Engineer: The target is a winged helix-turn-helix domain-containing protein from Providencia: MTDLPTVQNLMDNIDYNEKESMILLSGNVVYNPLKRTLSREKNVVNLSENESCLLKLLLIKTNSKREVMYEIWEKRGTIVTESSYYKLVRQLRQSFKKVDSMKI

The starting binder is a nanobody, numbered sequentially along its chain: QVKLEESGGGLVQAGRSLRLSCAASEHFSNIFIIGWFRQAPGKERESVAVIFIKIEYISYADSVKGRFTISRDNAKKTLYLQMNSLKPEDTAVYYCAARLNSNRPYASWGQGTQVTVSS

Computed backbone of the complex, before any changes:
């Protein structure tokens, strides 16, 4: 049993730039870009600056791997390889897995 | 806006299997989240299984873990839900829904396909 709003209502009604600064991603997982957190019910997972930046980029538009590498690293003068990109994607995936596996 | 069409529902005995399909009008590279949702009579719509495409993460509802498997065929732009060991509690209308990689916070929904599991 769940007391949460329907998934359809949550997916349709939350704007990325809304006053609450919260974005429902799926089910009951919420992204807060200001706090750099993923949350599910009472459980909270902190995202690194780069993880949060990646998630924001993915929400805004379709990005190539090269565009992501530019926005996150090269723009700030850091030269990286594709392994850095894949590591960051893995880190974000692990954060989603963590928030999903926490008991409510 | 992506158009979605579900198929594969029907009446099935408990313990048996069904495979649902969802045809999408967009390549999955334009989709951030796509998945299966269901609504049983008199109940709220709930998430069943979803894919976060760009990070290759799959999330299942606890009630279906180990029994249901979500998958996709990128070339056919088709999402699948393999439903094994079906229970009467799985009886619902099953929907496919997707959220695009866009600044708009919206989802596209299919019309739904009925799954009825008899004892």
């Amino acid at each position: 049993m769940t007391d949460l709003p329907t998934v359809q209502n949550l997916m349709d009604n939350i704007d990325y730039n809304e006053k609450e600064s919260m974005i429902l991603l799926s089910g009951n997982v919420v992204y807060n870009p200001l706090k750099r957190t993923l949350s599910r019910e009472k459980n909270v997972v902190n995202l690194s600056e780069n993880e949060s930046c990646l998630l924001k980029l993915l929400l805004i538009k379709t990005n190539s791997k090269r565009e992501v590498m530019y926005e996150i690293w090269e723009k700030r003068g850091t030269i990286v390889t594709e392994s850095s990109y894949y590591k960051l994607v893995r880190q974000l995936r692990q954060s989603f897995k963590k928030v999903d596996s926490m008991k409510i | 806006q992506v158009k979605l069409e579900e198929s594969g529902g029907g009446l099935v005995q408990a313990g048996r299997s069904l495979r649902l399909s969802c045809a999408a009008s967009e390549h999955f590279s334009n989709i951030f989240i796509i998945g299966w949702f269901r609504q049983a009579p008199g109940k709220e719509r709930e998430s069943v299984a979803v894919i976060f495409i760009k990070i290759e993460y799959i999330s299942y509802a606890d009630s279906v873990k180990g029994r249901f498997t979500i998958s996709r065929d990128n070339a056919k732009k088709t999402l699948y839900l393999q439903m094994n060991s079906l229970k009467p509690e799985d009886t619902a209308v099953y929907y496919c829904a997707a959220r695009l990689n866009s600044n708009r916070p919206y989802a596209s929904w299919g019309q739904g396909t009925q799954v009825t599991v008899s004892s």

Analyst: However plausible they seem, all structures and binding effects here are predictions, not measurements.

Engineer: Binder Phe52 rests against target Leu25 and Phe96, and Ile58 has no stable contact. Binder Asn101 hydrogen-bonds to the target's Leu58 backbone and touches Lys61 and Thr62. How do Phe52→Tyr, Ile58→Pro and Asn101→Lys alter the interaction?

Analyst: The predicted interaction is enhanced, and this variant becomes the reference, the design to build on and compare against. In a shifted pose, Tyr52 keeps both contacts and adds a hydrogen bond to target Ser26. Pro58 makes no lasting contact, and Lys101 only grazes target Leu59 and Ile60. The new hydroxyl may help, but its effect isn't isolated.

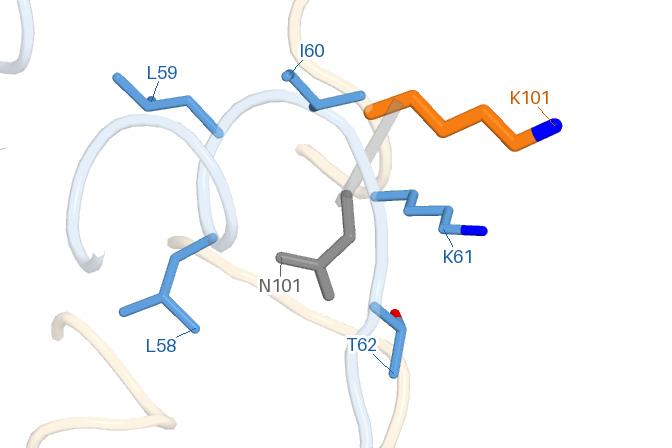
Asn101→Lys beside target Leu58 through Thr62, with the old side chain gray, the new one orange and target residues blue. Only one of the repeated predictions is pictured each time, with dashes for its possible hydrogen bonds; the text counts only contacts that most of the models share.

Engineer: Binder Tyr52 now meets target Leu25, Ser26 and Phe96, while Arg104 has no steady partner and Tyr106 brushes target Gln8. What would you expect from Tyr52→Glu, Arg104→Thr and Tyr106→Arg?

Analyst: Expect much weaker binding, likely. No reliable pose emerges, so new contacts are unknown. One possible cost is placing a carboxylate against the nonpolar surface that the ring covers.

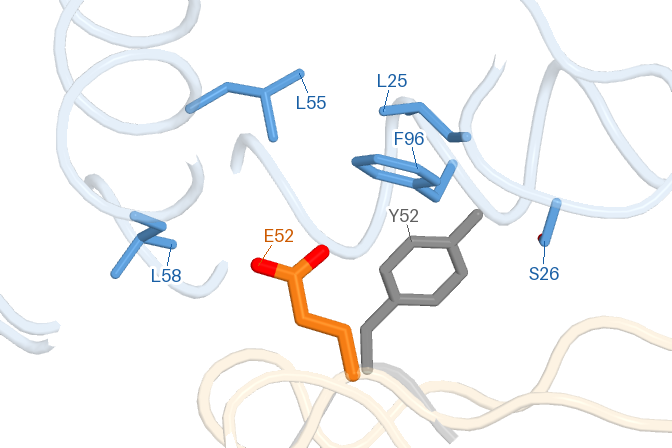
Tyr52→Glu overlaid on the reference pose, near target Leu25, Ser26 and Phe96.

Engineer: Binder Ile33 shares target Leu25 with Tyr52. Binder Ser102 touches target Tyr16 and Leu59, hydrogen-bonding to the latter's backbone. If we make Ile33→Leu, Tyr52→Met and Ser102→Arg, do we lose affinity?

Analyst: Yes, predicted affinity falls sharply, and the binder's placement becomes uncertain. Arginine may be too bulky where the two backbones meet, though losing the ring at 52 could matter as much.

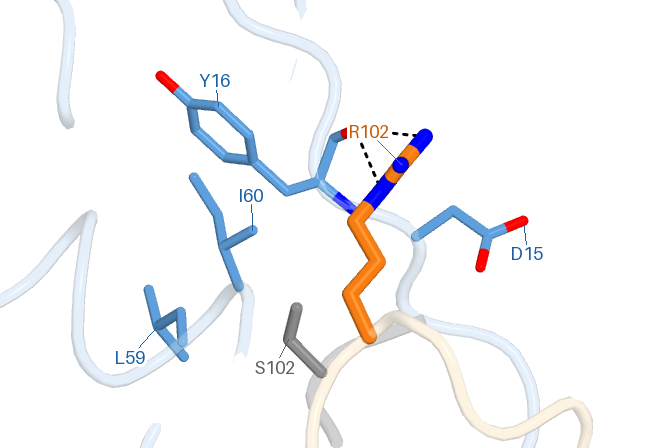
Ser102→Arg near target Asp15, Tyr16, Leu59 and Ile60.

Engineer: Binder Val50 touches target Ser26. Binder Ile55 nestles against target Val89, Leu92 and Phe96, with a backbone hydrogen bond to Arg93. How do Val50→Tyr and Ile55→Glu alter the interaction?

Analyst: The computed interaction is greatly diminished, with no trustworthy pose. Burying glutamate in that hydrophobic patch would probably cost it its surrounding water, and tyrosine may crowd position 50.

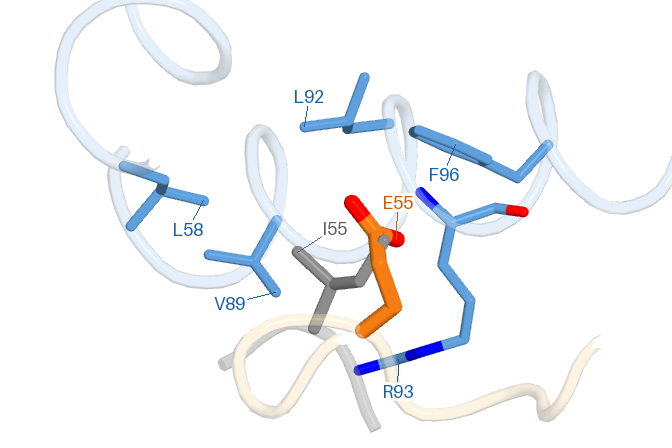
Ile55→Glu overlaid on the reference pose, among target Val89, Leu92, Arg93 and Phe96.

Engineer: In the binder's CDR3, Arg99 skims target Met11 and Leu24, while Ser102 lies against target Tyr16 and Leu59. What would you expect from Arg99→Phe and Ser102→Gly?

Analyst: Expect much stronger binding, probably, so this becomes the reference. The pose shifts, Phe99 packs against target Ile23, Leu25 and Leu59, and Gly102 forms backbone-to-backbone hydrogen bonds with target Leu59 and Ile60. Binder Tyr106 reaches target Leu25, and binder Lys65 leaves the like-charged target Arg40. The ring plausibly suits this oily surface better than a charge, while glycine may let the backbones fit closely. Neither can take sole credit.

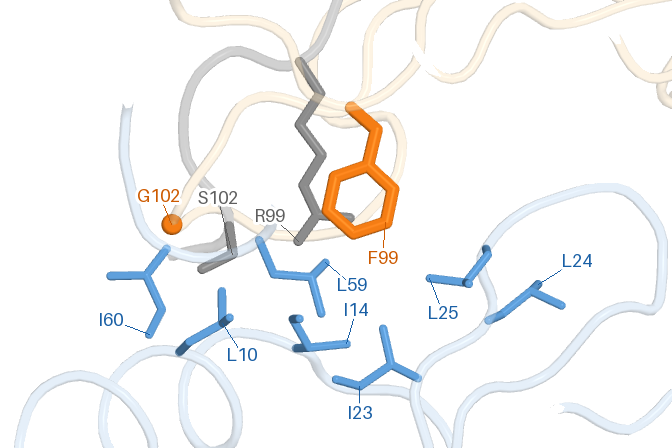
Arg99→Phe and Ser102→Gly with target Ile23, Leu25, Leu59 and Ile60.

Engineer: Binder Tyr57 lies along target Arg93, Phe96, Lys97 and Asp100, hydrogen-bonding to the last. Binder Glu56 grazes target Arg93, and Arg104 remains unengaged. Do Glu56→Phe, Tyr57→Phe and Arg104→His cost us affinity?

Analyst: Yes, modelled affinity falls steeply, leaving no dependable pose. Phe57 lacks the hydroxyl for bonding to target Asp100, a possible cause, though the other substitutions also remove charges.

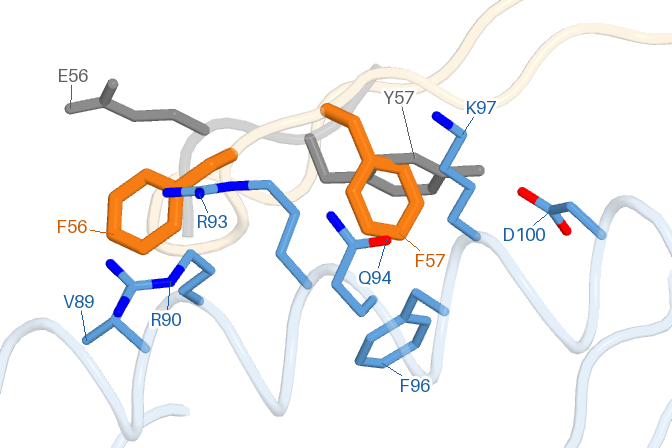
Tyr57→Phe and Glu56→Phe overlaid on the reference pose, near target Arg93, Phe96, Lys97 and Asp100.

Engineer: Binder Asn30, in CDR1, hydrogen-bonds to target Thr62, and Tyr52 still meets target Leu25, Ser26 and Phe96. What do Asn30→Gln and Tyr52→Asp do to the interaction?

Analyst: It is predicted to be greatly diminished, and the binder cannot be placed reliably. With the glutamate and methionine variants, this suggests that position 52 prefers an aromatic ring, although each carries other substitutions.

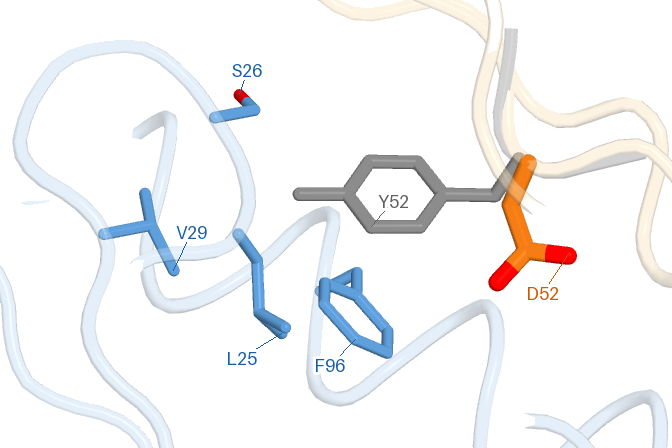
Tyr52→Asp overlaid on the reference pose, beside target Leu25, Ser26 and Phe96.

Engineer: Binder Lys54 touches target Leu58, and Phe99 covers target Ile23, Leu25 and Leu59. What would you expect from Lys54→Ile and Phe99→Ala?

Analyst: Expect far weaker binding, likely. Ile54 still touches target Leu58, but Ala99 holds no contact. The pose moves, breaking hydrogen bonds from binder Ser29 and Asn30 to target Thr62, and from Gly102 to target Leu59. Alanine seems too small to fill the ring's place.

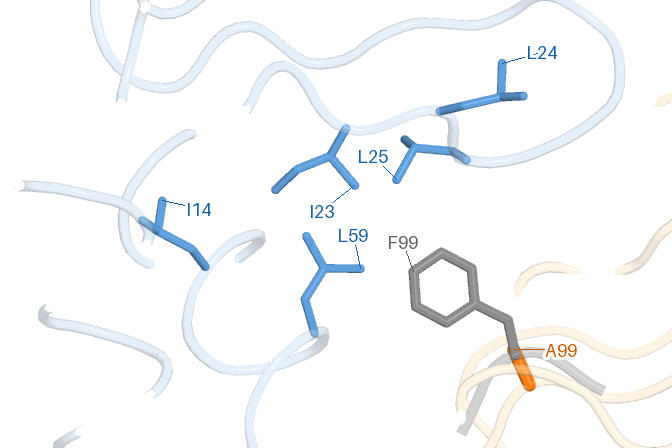
Phe99→Ala with target Ile23, Leu25 and Leu59.

Engineer: Binder Tyr106 leans on target Leu25 and hydrogen-bonds to its backbone. If we make Tyr106→Phe alone, do we lose affinity?

Analyst: No, predicted affinity is roughly kept, and the reference stays. Phe106 only brushes target Leu25 and Ser26. Binder Tyr52 also loses its bond to target Ser26, while Phe99 and Lys101 let go of target Ile23 and Thr62, respectively. The hydroxyl at 106 appears dispensable, but the contacts don't explain why these losses cost so little.

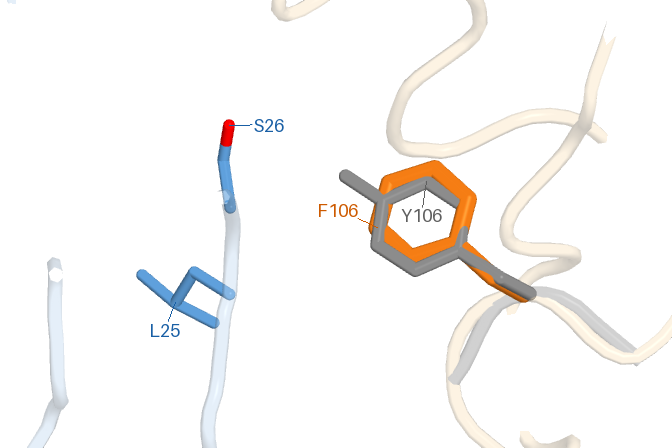
Tyr106→Phe beside target Leu25 and Ser26.

Engineer: Binder Phe32 sits on target Leu55, Leu58 and Leu59, Phe99 on target Ile23, Leu25 and Leu59, and Lys101 on target Lys61 and Thr62. How do Phe32→Leu, Phe99→Ala and Lys101→Leu alter the interaction?

Analyst: The modelled interaction is greatly diminished. Leu101 keeps lysine's contacts, but Leu32 misses target Leu55 and Ala99 merely grazes target Met11. The pose shifts, and binder Asn30 and Gly102 lose their hydrogen bonds. Removing two rings probably leaves the target's leucines poorly covered.

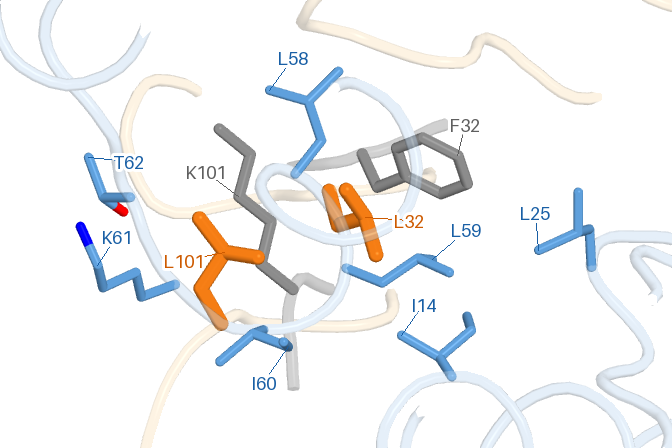
Lys101→Leu and Phe32→Leu near target Leu58, Leu59, Lys61 and Thr62.

Engineer: What would you expect from Lys101→Leu with Arg104→Tyr? The lysine touches target Lys61 and Thr62, and the arginine has no regular partner.

Analyst: Expect much weaker binding, probably. Leu101 moves onto target Leu59 in an altered pose, and Tyr104 finds no partner. Binder Phe99 loses target Ile23 and Leu59, and binder Lys65 approaches target Arg40. Dislodging Phe99 may be the cost, though either substitution could cause it.

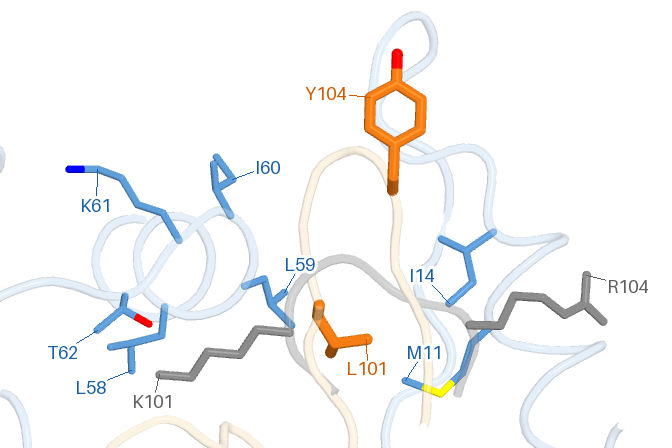
Lys101→Leu and Arg104→Tyr with target Ile14, Leu59, Lys61 and Thr62.

Engineer: Binder Ile33 and Tyr106 both touch target Leu25, and Gly102 bonds to the backbone of target Leu59 and Ile60. With Ile33→Phe, Gly102→Asn and Tyr106→Leu, do we lose affinity?

Analyst: Yes, computed affinity falls a long way. The binder repositions, with Phe33 on target Ser26, Asn102 scarcely reaching target Ile60 and Leu106 skimming target Asp12. Phe99 again loses target Ile23 and Leu59. Larger residues at 33 and 102 may prevent a close fit.

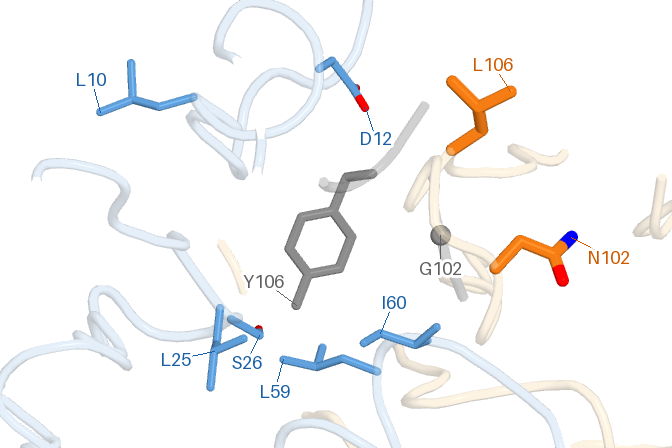
Gly102→Asn and Tyr106→Leu near target Asp12, Leu25, Leu59 and Ile60.

Engineer: Binder Ile31, in CDR1, has no persistent contact with the target. How does Ile31→Thr alter the interaction?

Analyst: The predicted interaction is greatly diminished. Thr31 has no lasting contact either, while binder Lys65 nears target Arg40 and bonds to the target's Asp100 backbone. These contacts don't readily explain so large a loss. Isoleucine may support the loop carrying binder Phe32.

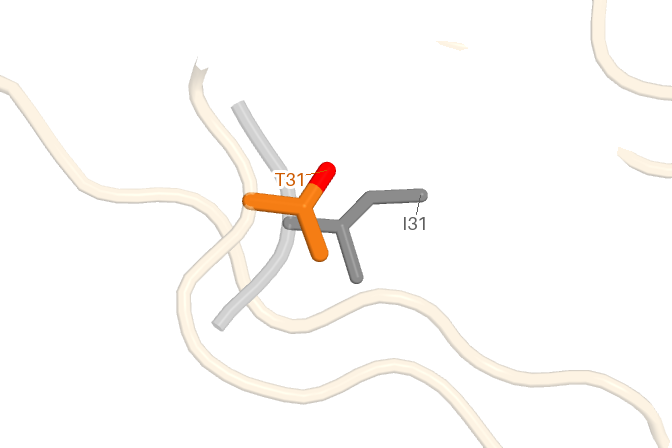
Ile31→Thr, with no target residue close enough to be drawn.

Engineer: Binder Lys54, in CDR2, rests against target Leu58. What would you expect from Lys54→Asp?

Analyst: Expect stronger binding, probably, and this variant becomes the reference. Asp54 touches the same leucine, so contacts don't account for the gain. A shorter or negatively charged side chain may better suit the loop or the surrounding charges.

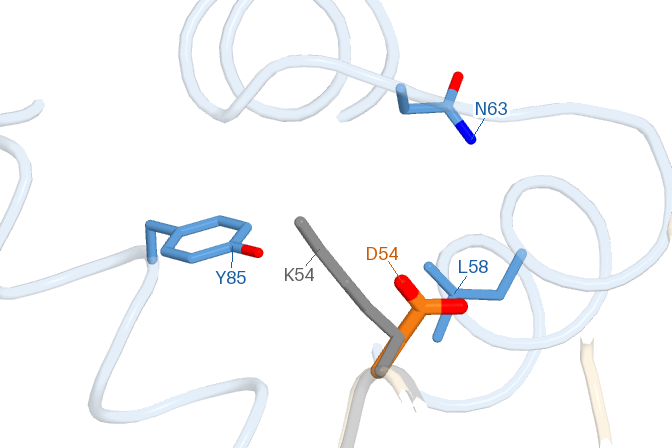
Lys54→Asp with target Leu58, Asn63 and Tyr85.

Engineer: Binder Asp54 touches target Leu58, Tyr52 meets target Leu25, Ser26 and Phe96, and Tyr57 spans target Arg93, Phe96, Lys97 and Asp100. If we make Tyr52→Val, Asp54→Thr and Tyr57→Ser, do we lose affinity?

Analyst: Yes, predicted affinity falls heavily. Thr54 keeps target Leu58, but Val52 and Ser57 retain only target Phe96. The smaller side chains probably cannot replace the tyrosines' broad packing and hydrogen bonds.

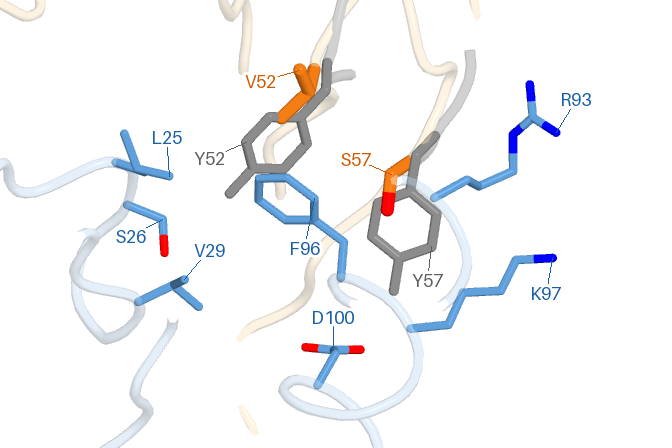
Tyr57→Ser and Tyr52→Val among target Leu25, Ser26, Phe96 and Asp100.

Engineer: Binder Asn30 bonds to target Thr62, Phe32 covers target Leu55, Leu58 and Leu59, and Val50 touches target Ser26. How do Asn30→Thr, Phe32→Tyr and Val50→Tyr alter the interaction?

Analyst: The computed interaction is greatly diminished. In a shifted pose, Thr30 hardly reaches target Thr62, and Tyr32 keeps only target Leu59. Tyr50 hydrogen-bonds to target Ser26 while Tyr52 loses that bond, and Phe99 leaves target Ile23 and Leu59. A hydroxyl among the leucines, or extra bulk at 50, may push the binder out of place.

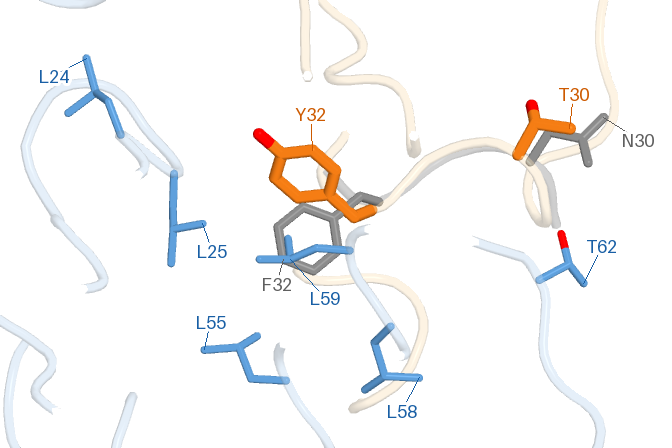
Phe32→Tyr and Asn30→Thr near target Leu55, Leu58, Leu59 and Thr62.

Engineer: Which design is best overall?

Analyst: The one carrying Phe52→Tyr, Lys54→Asp, Ile58→Pro, Arg99→Phe, Asn101→Lys and Ser102→Gly. It has a confidently modelled interface and is predicted to bind far better than the start: QVKLEESGGGLVQAGRSLRLSCAASEHFSNIFIIGWFRQAPGKERESVAVIYIDIEYPSYADSVKGRFTISRDNAKKTLYLQMNSLKPEDTAVYYCAAFLKGNRPYASWGQGTQVTVSS

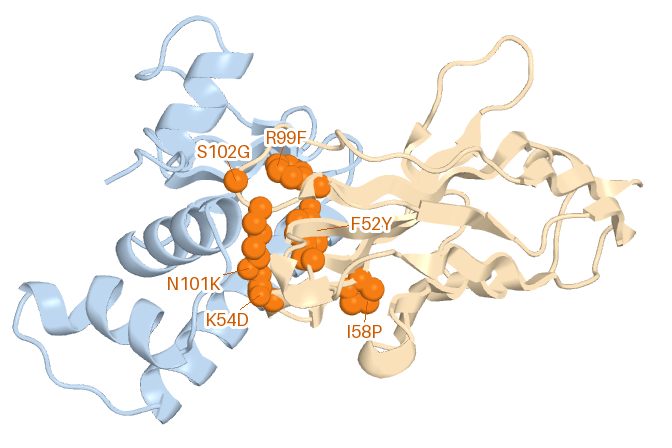
The whole final complex, with the target pale blue, the binder pale orange and side chains that differ from the start as orange spheres.

Engineer: What does this target want from a binder?

Analyst: The predictions favor hydrophobic side chains over its nonpolar surface: binder Phe32 on target Leu55, Leu58 and Leu59, Ile55 on target Val89, Leu92 and Phe96, and Phe99 on target Ile23 and Leu59. They favor tyrosines at binder positions 52 and 57, which pack against target Phe96 while bonding to target Ser26 and Asp100, respectively. They also favor aspartate over lysine at binder position 54, and a small residue at 102, where the backbones pair.

On the binder, they argue against charge at 52, 55 or 99, shrinking the interface rings, and adding bulk at 50 or 102, though these lessons come from combined substitutions. Single substitutions show that contacts alone can mislead: Tyr106 gives up its hydrogen bond at little predicted cost, while threonine at 31 is best avoided even though that position makes no steady contact with the target.